# Designing a nanobody against a DksA/TraR zinc finger protein

The target is a zinc finger DksA/TraR C4-type domain-containing protein from Synergistales, or possibly one domain of it.

Target sequence: MVDRVKELEALLQKEQKRIKNLLESLEAEGLEPQGPDHSDHPAEWASGLSQREYNEGEKVSLRHILAEIAHAMDKIQRHPEKVFKCEKCGKDIKDARVKAKPWARYCLTCRSRYEKSFLKRK

Starting nanobody, numbered sequentially: QVQLAESGGGLVQAGGSLRLSCAASGRLDDFLAMGWFRQAPGKERDFVAGINLPGGTTYYADSVKGRFTITRDNYKNTLYLQMDSLKPEDTAVYYCKGLRLIAGSNSLDRVWGQGTLVTVSS

Computed backbone of the complex, before any changes:
């Protein structure tokens, strides 16, 4: 138990650093189009804005993972007995999922039910 | 390494519906973002819809808002595009794109599918 929790904490710290570095790289690049007149023509803004919002969503995805890591680290501090448990159903999160995503809050089954369209598939 | 395969394209009458699938050869949980793009004959590839996979935020081009819905199935590792109220101007080859976070990597991986043709007849 304690050794597994220490291993989880170390993995979370490693992943946090890696993801922070990736996010900093994306922010430094700006994700700006390199085209010189990209922003000068309002008529192009309507169609291009949706793609720019999507591209900014890549940074949002990394920030979301950082927030999930922070949650997992807080969980280690406050509820170490629950760190390998799904927050929805209470069942163990499979070891392969924990190793691949140490910040995972839900087992794969509950994660899938969280997707609205998937919950309606019979 | 990871491959995306689109399917579900075909011929449909205006006003009809079609669902595209994008099957990943790896886990969807490894993706930060996924999306659909399309290319009409003689035109540039345009953004259609995208999803921030960790947070579930969706993005849509203005031309498809209210008509198209992007969803995912983590069990089947498949991204979907439900296309309703189809118009002849929706005729295009539709491509699936993914942005992956590879464990241990200091870079992001961008993956494209091969495309599936959608033809909307008047």

All structures and binding effects described here are computed predictions, not measurements.

## Round 1

Q: The starting design is the first parent sequence. Its CDR2 Tyr59 rests against target Glu53 and Tyr54, while CDR3 Ser107 grazes target Leu22. What does Y59F+S107R do?

A: The modelled interface deteriorates sharply, and the parent sequence stays. No reliable pose emerges, so the lost hydroxyl and the bulky new cation cannot be judged separately.

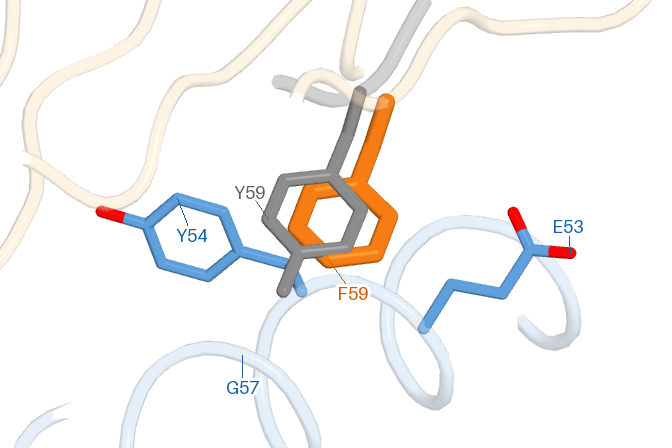
Y59F beside target Glu53, Tyr54 and Gly57, with the old side chain gray, the new one orange and target residues blue. These views use one predicted model apiece and draw its polar contacts as dashes; the description keeps to bonds found in a majority of the models.

## Round 2

Q: CDR2 Leu53 only brushes target Ser61 and Arg111, and CDR3 Ala103 hardly reaches target Arg18. How does L53W+A103L fare?

A: It is predicted to bind more tightly and becomes the parent sequence. The pose shifts: binder Trp53 makes a backbone hydrogen bond to target Ser61, and binder Leu103 nestles against target Glu15, Pro102 and Trp103. Binder Asp30 also gains a salt bridge to target Lys101. Leucine plausibly covers nonpolar surface beyond alanine's reach, though either change could drive the gain.

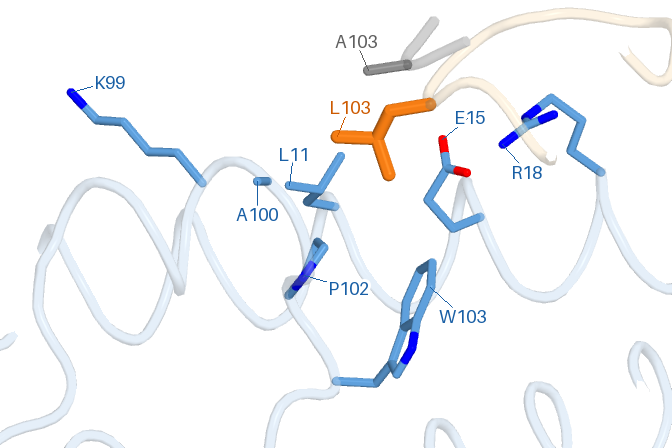
A103L with target Glu15, Arg18, Pro102 and Trp103.

## Round 3

Q: Binder Leu103 lies against target Glu15, Pro102 and Trp103, and CDR3 Arg110 forms a salt bridge with target Glu58. What follows from L103F+R110G?

A: The variant is expected to be a much weaker binder and is dropped. Its placement is uncertain. Glycine cannot keep the salt bridge, and a rigid phenyl ring may fit poorly where leucine sat.

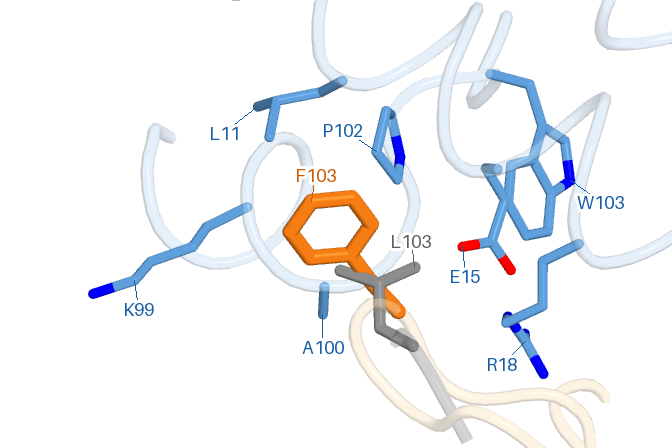
L103F with target Glu15, Pro102 and Trp103.

## Round 4

Q: CDR3 Leu99 leans on target Glu58, and binder Leu103 still meets target Glu15, Pro102 and Trp103. What is the effect of L99I+L103A?

A: The pair is predicted to destabilize the complex, so the parent sequence stands. Binder Ile99 keeps the Glu58 contact, but Ala103 merely skims target Arg18, and binder Leu101 loses target Ile65 and Trp103. Reduced nonpolar burial is the likely cost.

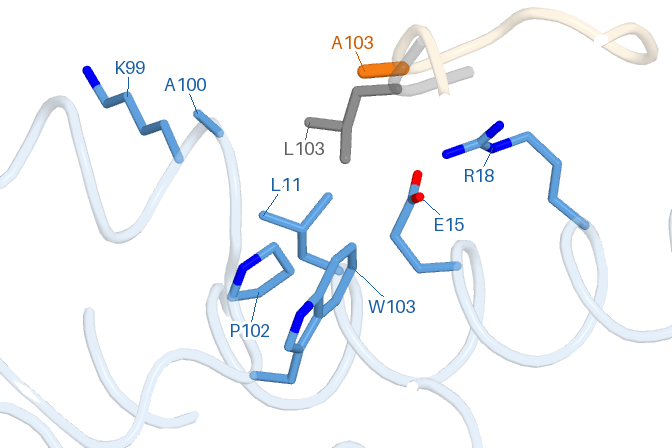
L103A with target Glu15, Arg18, Pro102 and Trp103.

## Round 5

Q: CDR1 Asp29 makes a backbone hydrogen bond to target Lys101 but sits near the like-charged target Glu115. CDR2 Pro54 touches target His64. What happens with D29Y+P54E?

A: Binding is predicted to be far weaker, and neither change is kept. The model finds no dependable pose. Removing an acid near the target's lysine, or a proline that restrains CDR2, could be responsible.

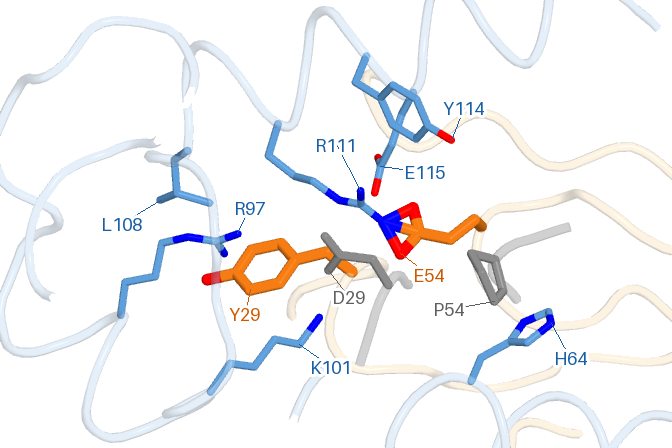
D29Y+P54E with target His64, Lys101 and Glu115.

## Round 6

Q: Binder Leu99 contacts target Glu58, while its neighbor Arg100 has no lasting partner on the target. What does L99S+R100D bring?

A: The modelled interface improves, and this becomes the parent sequence. Binder Ser99 hydrogen-bonds to target Tyr54 and Glu58, and framework Phe37 gains contact with that tyrosine. A small hydroxyl group seems to suit these polar partners better than leucine. Binder Asp100 makes no steady contact, although the charge reversal could help indirectly.

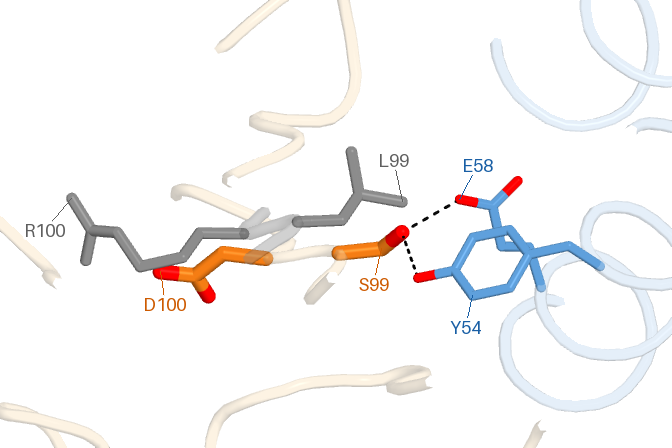
L99S+R100D with target Tyr54 and Glu58.

## Round 7

Q: CDR3 Lys97 lies against target Tyr54, and binder Leu103 now touches target Leu11, Glu15 and Pro102. How does K97S+L103F compare?

A: It is predicted to bind much more weakly and is set aside. Binder Ser97 scarcely reaches the tyrosine, Phe103 retains only target Glu15, and binder Gly104 loses its backbone hydrogen bond to that glutamate. Serine is probably too short, and phenylalanine may displace the loop, consistent with round 3.

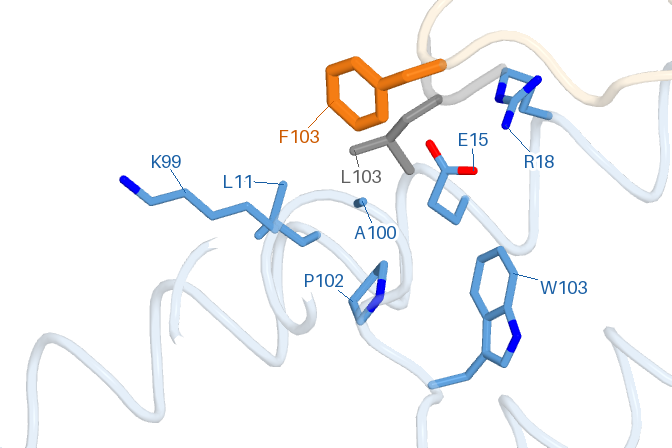
L103F with target Leu11, Glu15 and Pro102.

## Round 8

Q: CDR1 Leu32 sits against target Glu58, Ser61 and Leu62, with a backbone hydrogen bond to Ser61. Binder Pro54 meets target His64. What comes of L32Y+P54I?

A: The changes are predicted to destabilize the complex greatly, leaving the parent sequence in place. Both new residues keep the old contacts, but binder Ser99 loses its backbone bond to target Tyr54, and binder Leu108 leaves target Glu58. These losses hardly explain so large a decline.

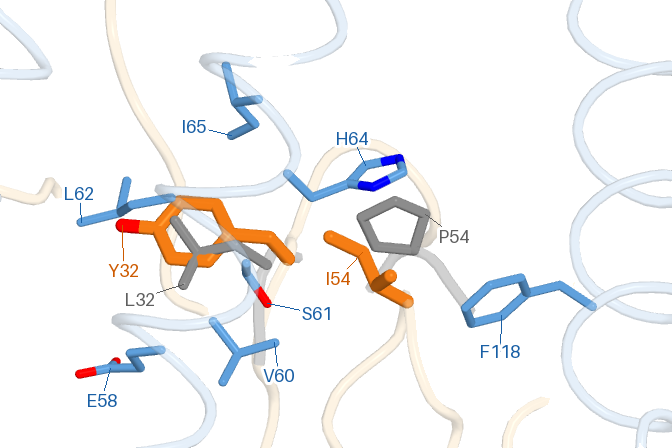
L32Y+P54I with target Glu58, Ser61, Leu62 and His64.

## Round 9

Q: CDR1 Met34 has only glancing contact with target Tyr54, whereas binder Ser99 hydrogen-bonds to target Tyr54 and Glu58. What does M34L+S99Y do?

A: A far weaker binder is expected, and the variant is discarded. No trustworthy pose is found. Tyrosine may be too large to put its hydroxyl where serine's was, and position 34, which usually faces a nanobody's core, could affect loop support.

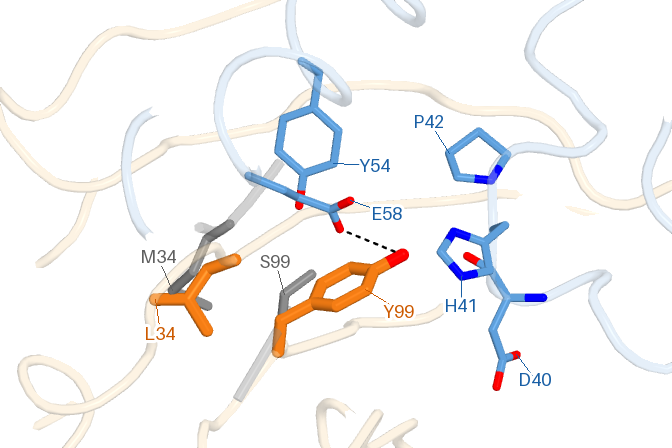
M34L+S99Y with target Tyr54 and Glu58.

## Round 10

Q: CDR1 Phe31 has no steady target contact. Binder Ala33 touches target Tyr54 and Glu58, with a backbone hydrogen bond to the tyrosine. What results from F31P+A33M?

A: The pair is predicted to stabilize the complex and is carried forward as the parent sequence. Binder Met33 keeps alanine's contacts and adds target Gly57, while binder Asp29 gains a salt bridge to target Lys101. Flexible methionine may fill the space that glycine leaves on the helix. Binder Pro31 makes no steady contact but might stiffen CDR1.

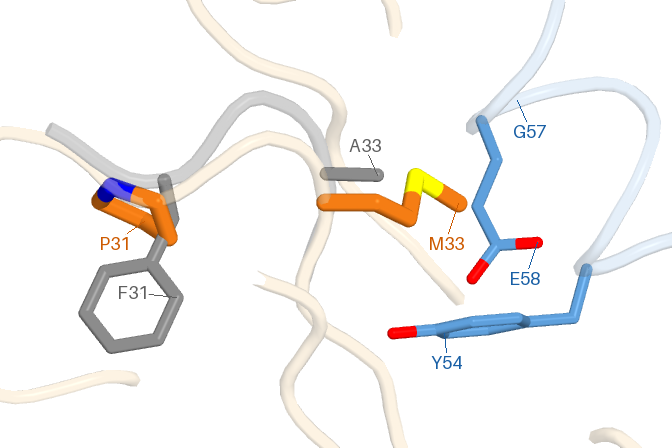
F31P+A33M with target Tyr54, Gly57 and Glu58.

## Round 11

Q: CDR3 Asn106 lightly brushes target Arg18 and Leu22, and binder Asp109 has no regular partner. What is the effect of N106D+D109F?

A: Predicted binding is essentially unchanged, so the parent sequence remains. Binder Asp106 forms a salt bridge with target Arg18, while Phe109 finds no steady contact. The ion pair may barely repay the cost of shedding water, or the two changes may cancel.

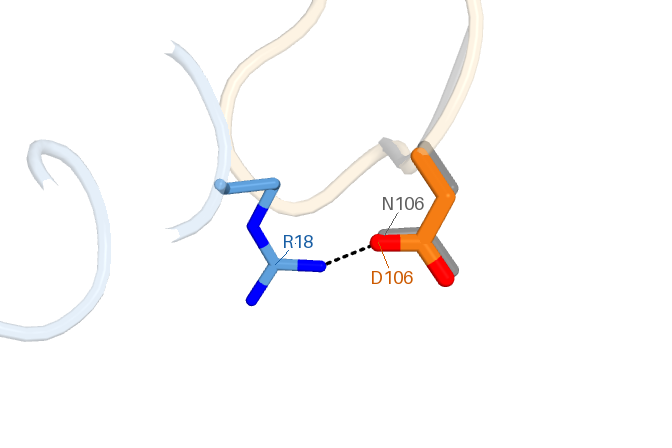
N106D with target Arg18.

## Round 12

Q: Binder Met33 spans target Tyr54, Gly57 and Glu58, and binder Trp53 has a backbone hydrogen bond to target Ser61. How does M33I+W53L fare?

A: The modelled interface deteriorates, and both changes are dropped. Binder Ile33 preserves methionine's contacts, but Leu53 only grazes Ser61. Binder Asp29 loses its salt bridge to target Lys101, and binder Ile102 its backbone bond to target Arg18. Tryptophan's bulk may help seat the loops, though its role is not isolated.

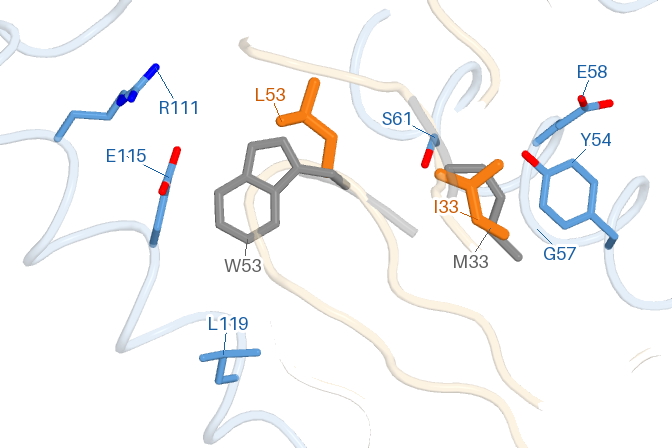
M33I+W53L with target Tyr54, Gly57, Glu58 and Ser61.

## Round 13

Q: CDR1 Asp30 forms salt bridges with target Lys101 and Arg111, despite nearby Glu115. CDR2 Asn52 skims target Gly57, Val60 and Ser61. What follows from D30S+N52Y?

A: The variant is predicted to bind far more weakly and is not kept. Its pose is unresolved. Serine gives up the charge pairing, and tyrosine may crowd the target helix.

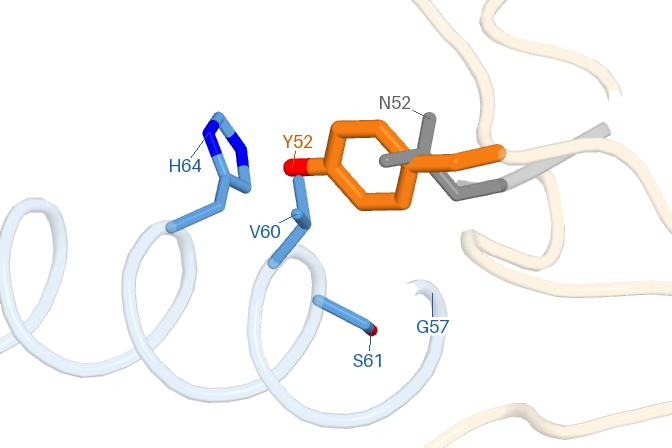
N52Y with target Gly57, Val60 and Ser61.

## Round 14

Q: Binder Leu32 rests on target Glu58, Ser61 and Leu62, while binder Ser107 only just meets target Leu22. What happens with L32V+S107P?

A: The modelled interface deteriorates severely, and the parent sequence holds. With no credible pose, the cause is open: valine may fall short of target Leu62, or proline may distort CDR3.

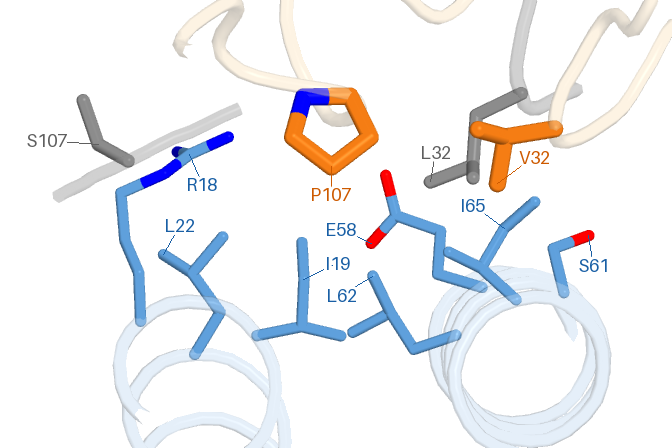
L32V+S107P with target Leu22, Glu58, Ser61 and Leu62.

## Round 15

Q: Binder Leu32 and Arg110 both contact target Glu58, the latter through a salt bridge. What does L32D+R110M do?

A: This is expected to be a much weaker binder and is dropped. The model cannot place it reliably. Aspartate would bring a negative charge near the glutamate just as methionine removes a positive one, which is probably unfavorable.

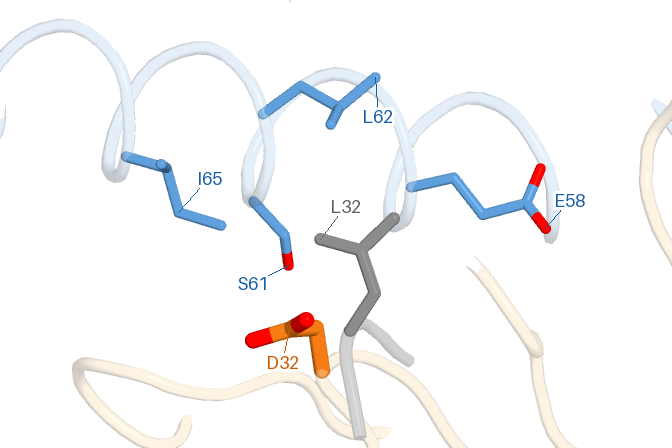
L32D, laid onto the parent sequence's pose, with target Glu58, Ser61 and Leu62.

## Round 16

Q: Binder Leu32 covers target Glu58, Ser61 and Leu62, and binder Lys97 lies along target Tyr54. How does L32T+K97P compare?

A: A large destabilization of the complex is predicted, so the parent sequence stays. No convincing pose appears. Threonine offers less nonpolar surface than leucine, and proline may disrupt the strand leading into CDR3.

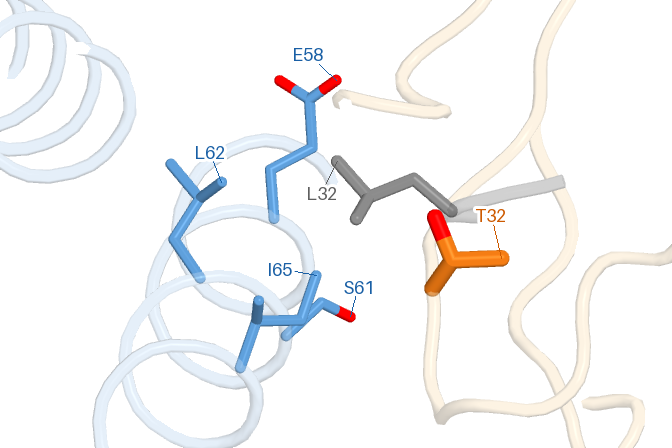
L32T with target Glu58, Ser61 and Leu62.

## Round 17

Q: Binder Trp53 makes a backbone hydrogen bond to target Ser61, and binder Ser99 hydrogen-bonds to target Tyr54 and Glu58. What comes of W53G+S99M?

A: The variant is predicted to bind more weakly and is not retained. The pose shifts, binder Gly53 has no steady contact, and Met99 lies against target Glu58, Ser61 and Leu62 without serine's hydrogen bonds. Binder Leu32 loses target Leu62, and binder Asp30 loses target Arg111. The new packing apparently fails to replace these interactions.

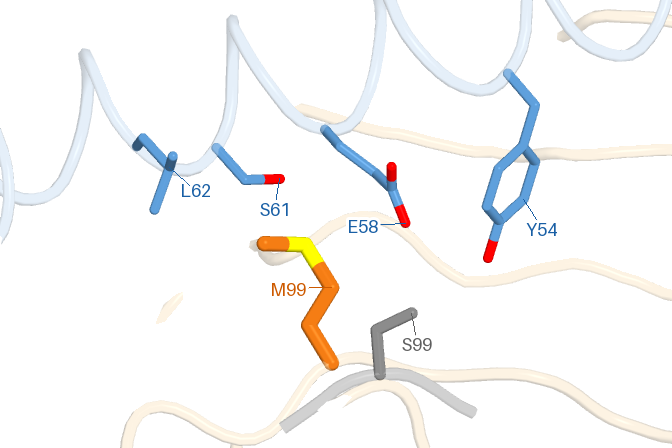
S99M with target Tyr54, Glu58, Ser61 and Leu62.

## What this target wants

The best design comes from round 10 and carries F31P+A33M+L53W+L99S+R100D+A103L. It is predicted to bind far more tightly than the starting nanobody, with moderate confidence in the modelled interface.

Final sequence: QVQLAESGGGLVQAGGSLRLSCAASGRLDDPLMMGWFRQAPGKERDFVAGINWPGGTTYYADSVKGRFTITRDNYKNTLYLQMDSLKPEDTAVYYCKGSDLILGSNSLDRVWGQGTLVTVSS

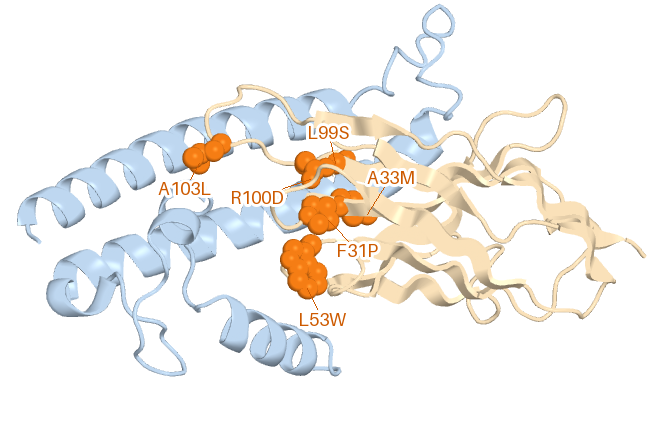
The final complex, with the target pale blue, the binder pale orange and side chains that differ from the start as orange spheres.

Because the changes came in pairs, preferences at single positions are inferences. Along the target helix from Tyr54 to His64, the predictions favor binder Leu32 for nonpolar contact, flexible Met33, bulky Trp53, ring-shaped Pro54, long Lys97 and small, hydrogen-bonding Ser99. Framework Phe37 and Phe47 add aromatic contact with target Tyr54.

Near target Pro102 and Trp103, the predictions favor leucine at binder position 103 over alanine or phenylalanine, beside Leu101 and a CDR3 backbone bonded to target Glu15 and Arg18. They also favor complementary charges: binder Asp29 and Asp30 facing the basic patch of target Lys101 and Arg111, and binder Arg110 facing target Glu58.

They argue against removing those charges, replacing binder Leu32 with shorter, polar or aromatic residues, enlarging Ser99, shrinking Trp53, or putting proline at binder position 97 or 107.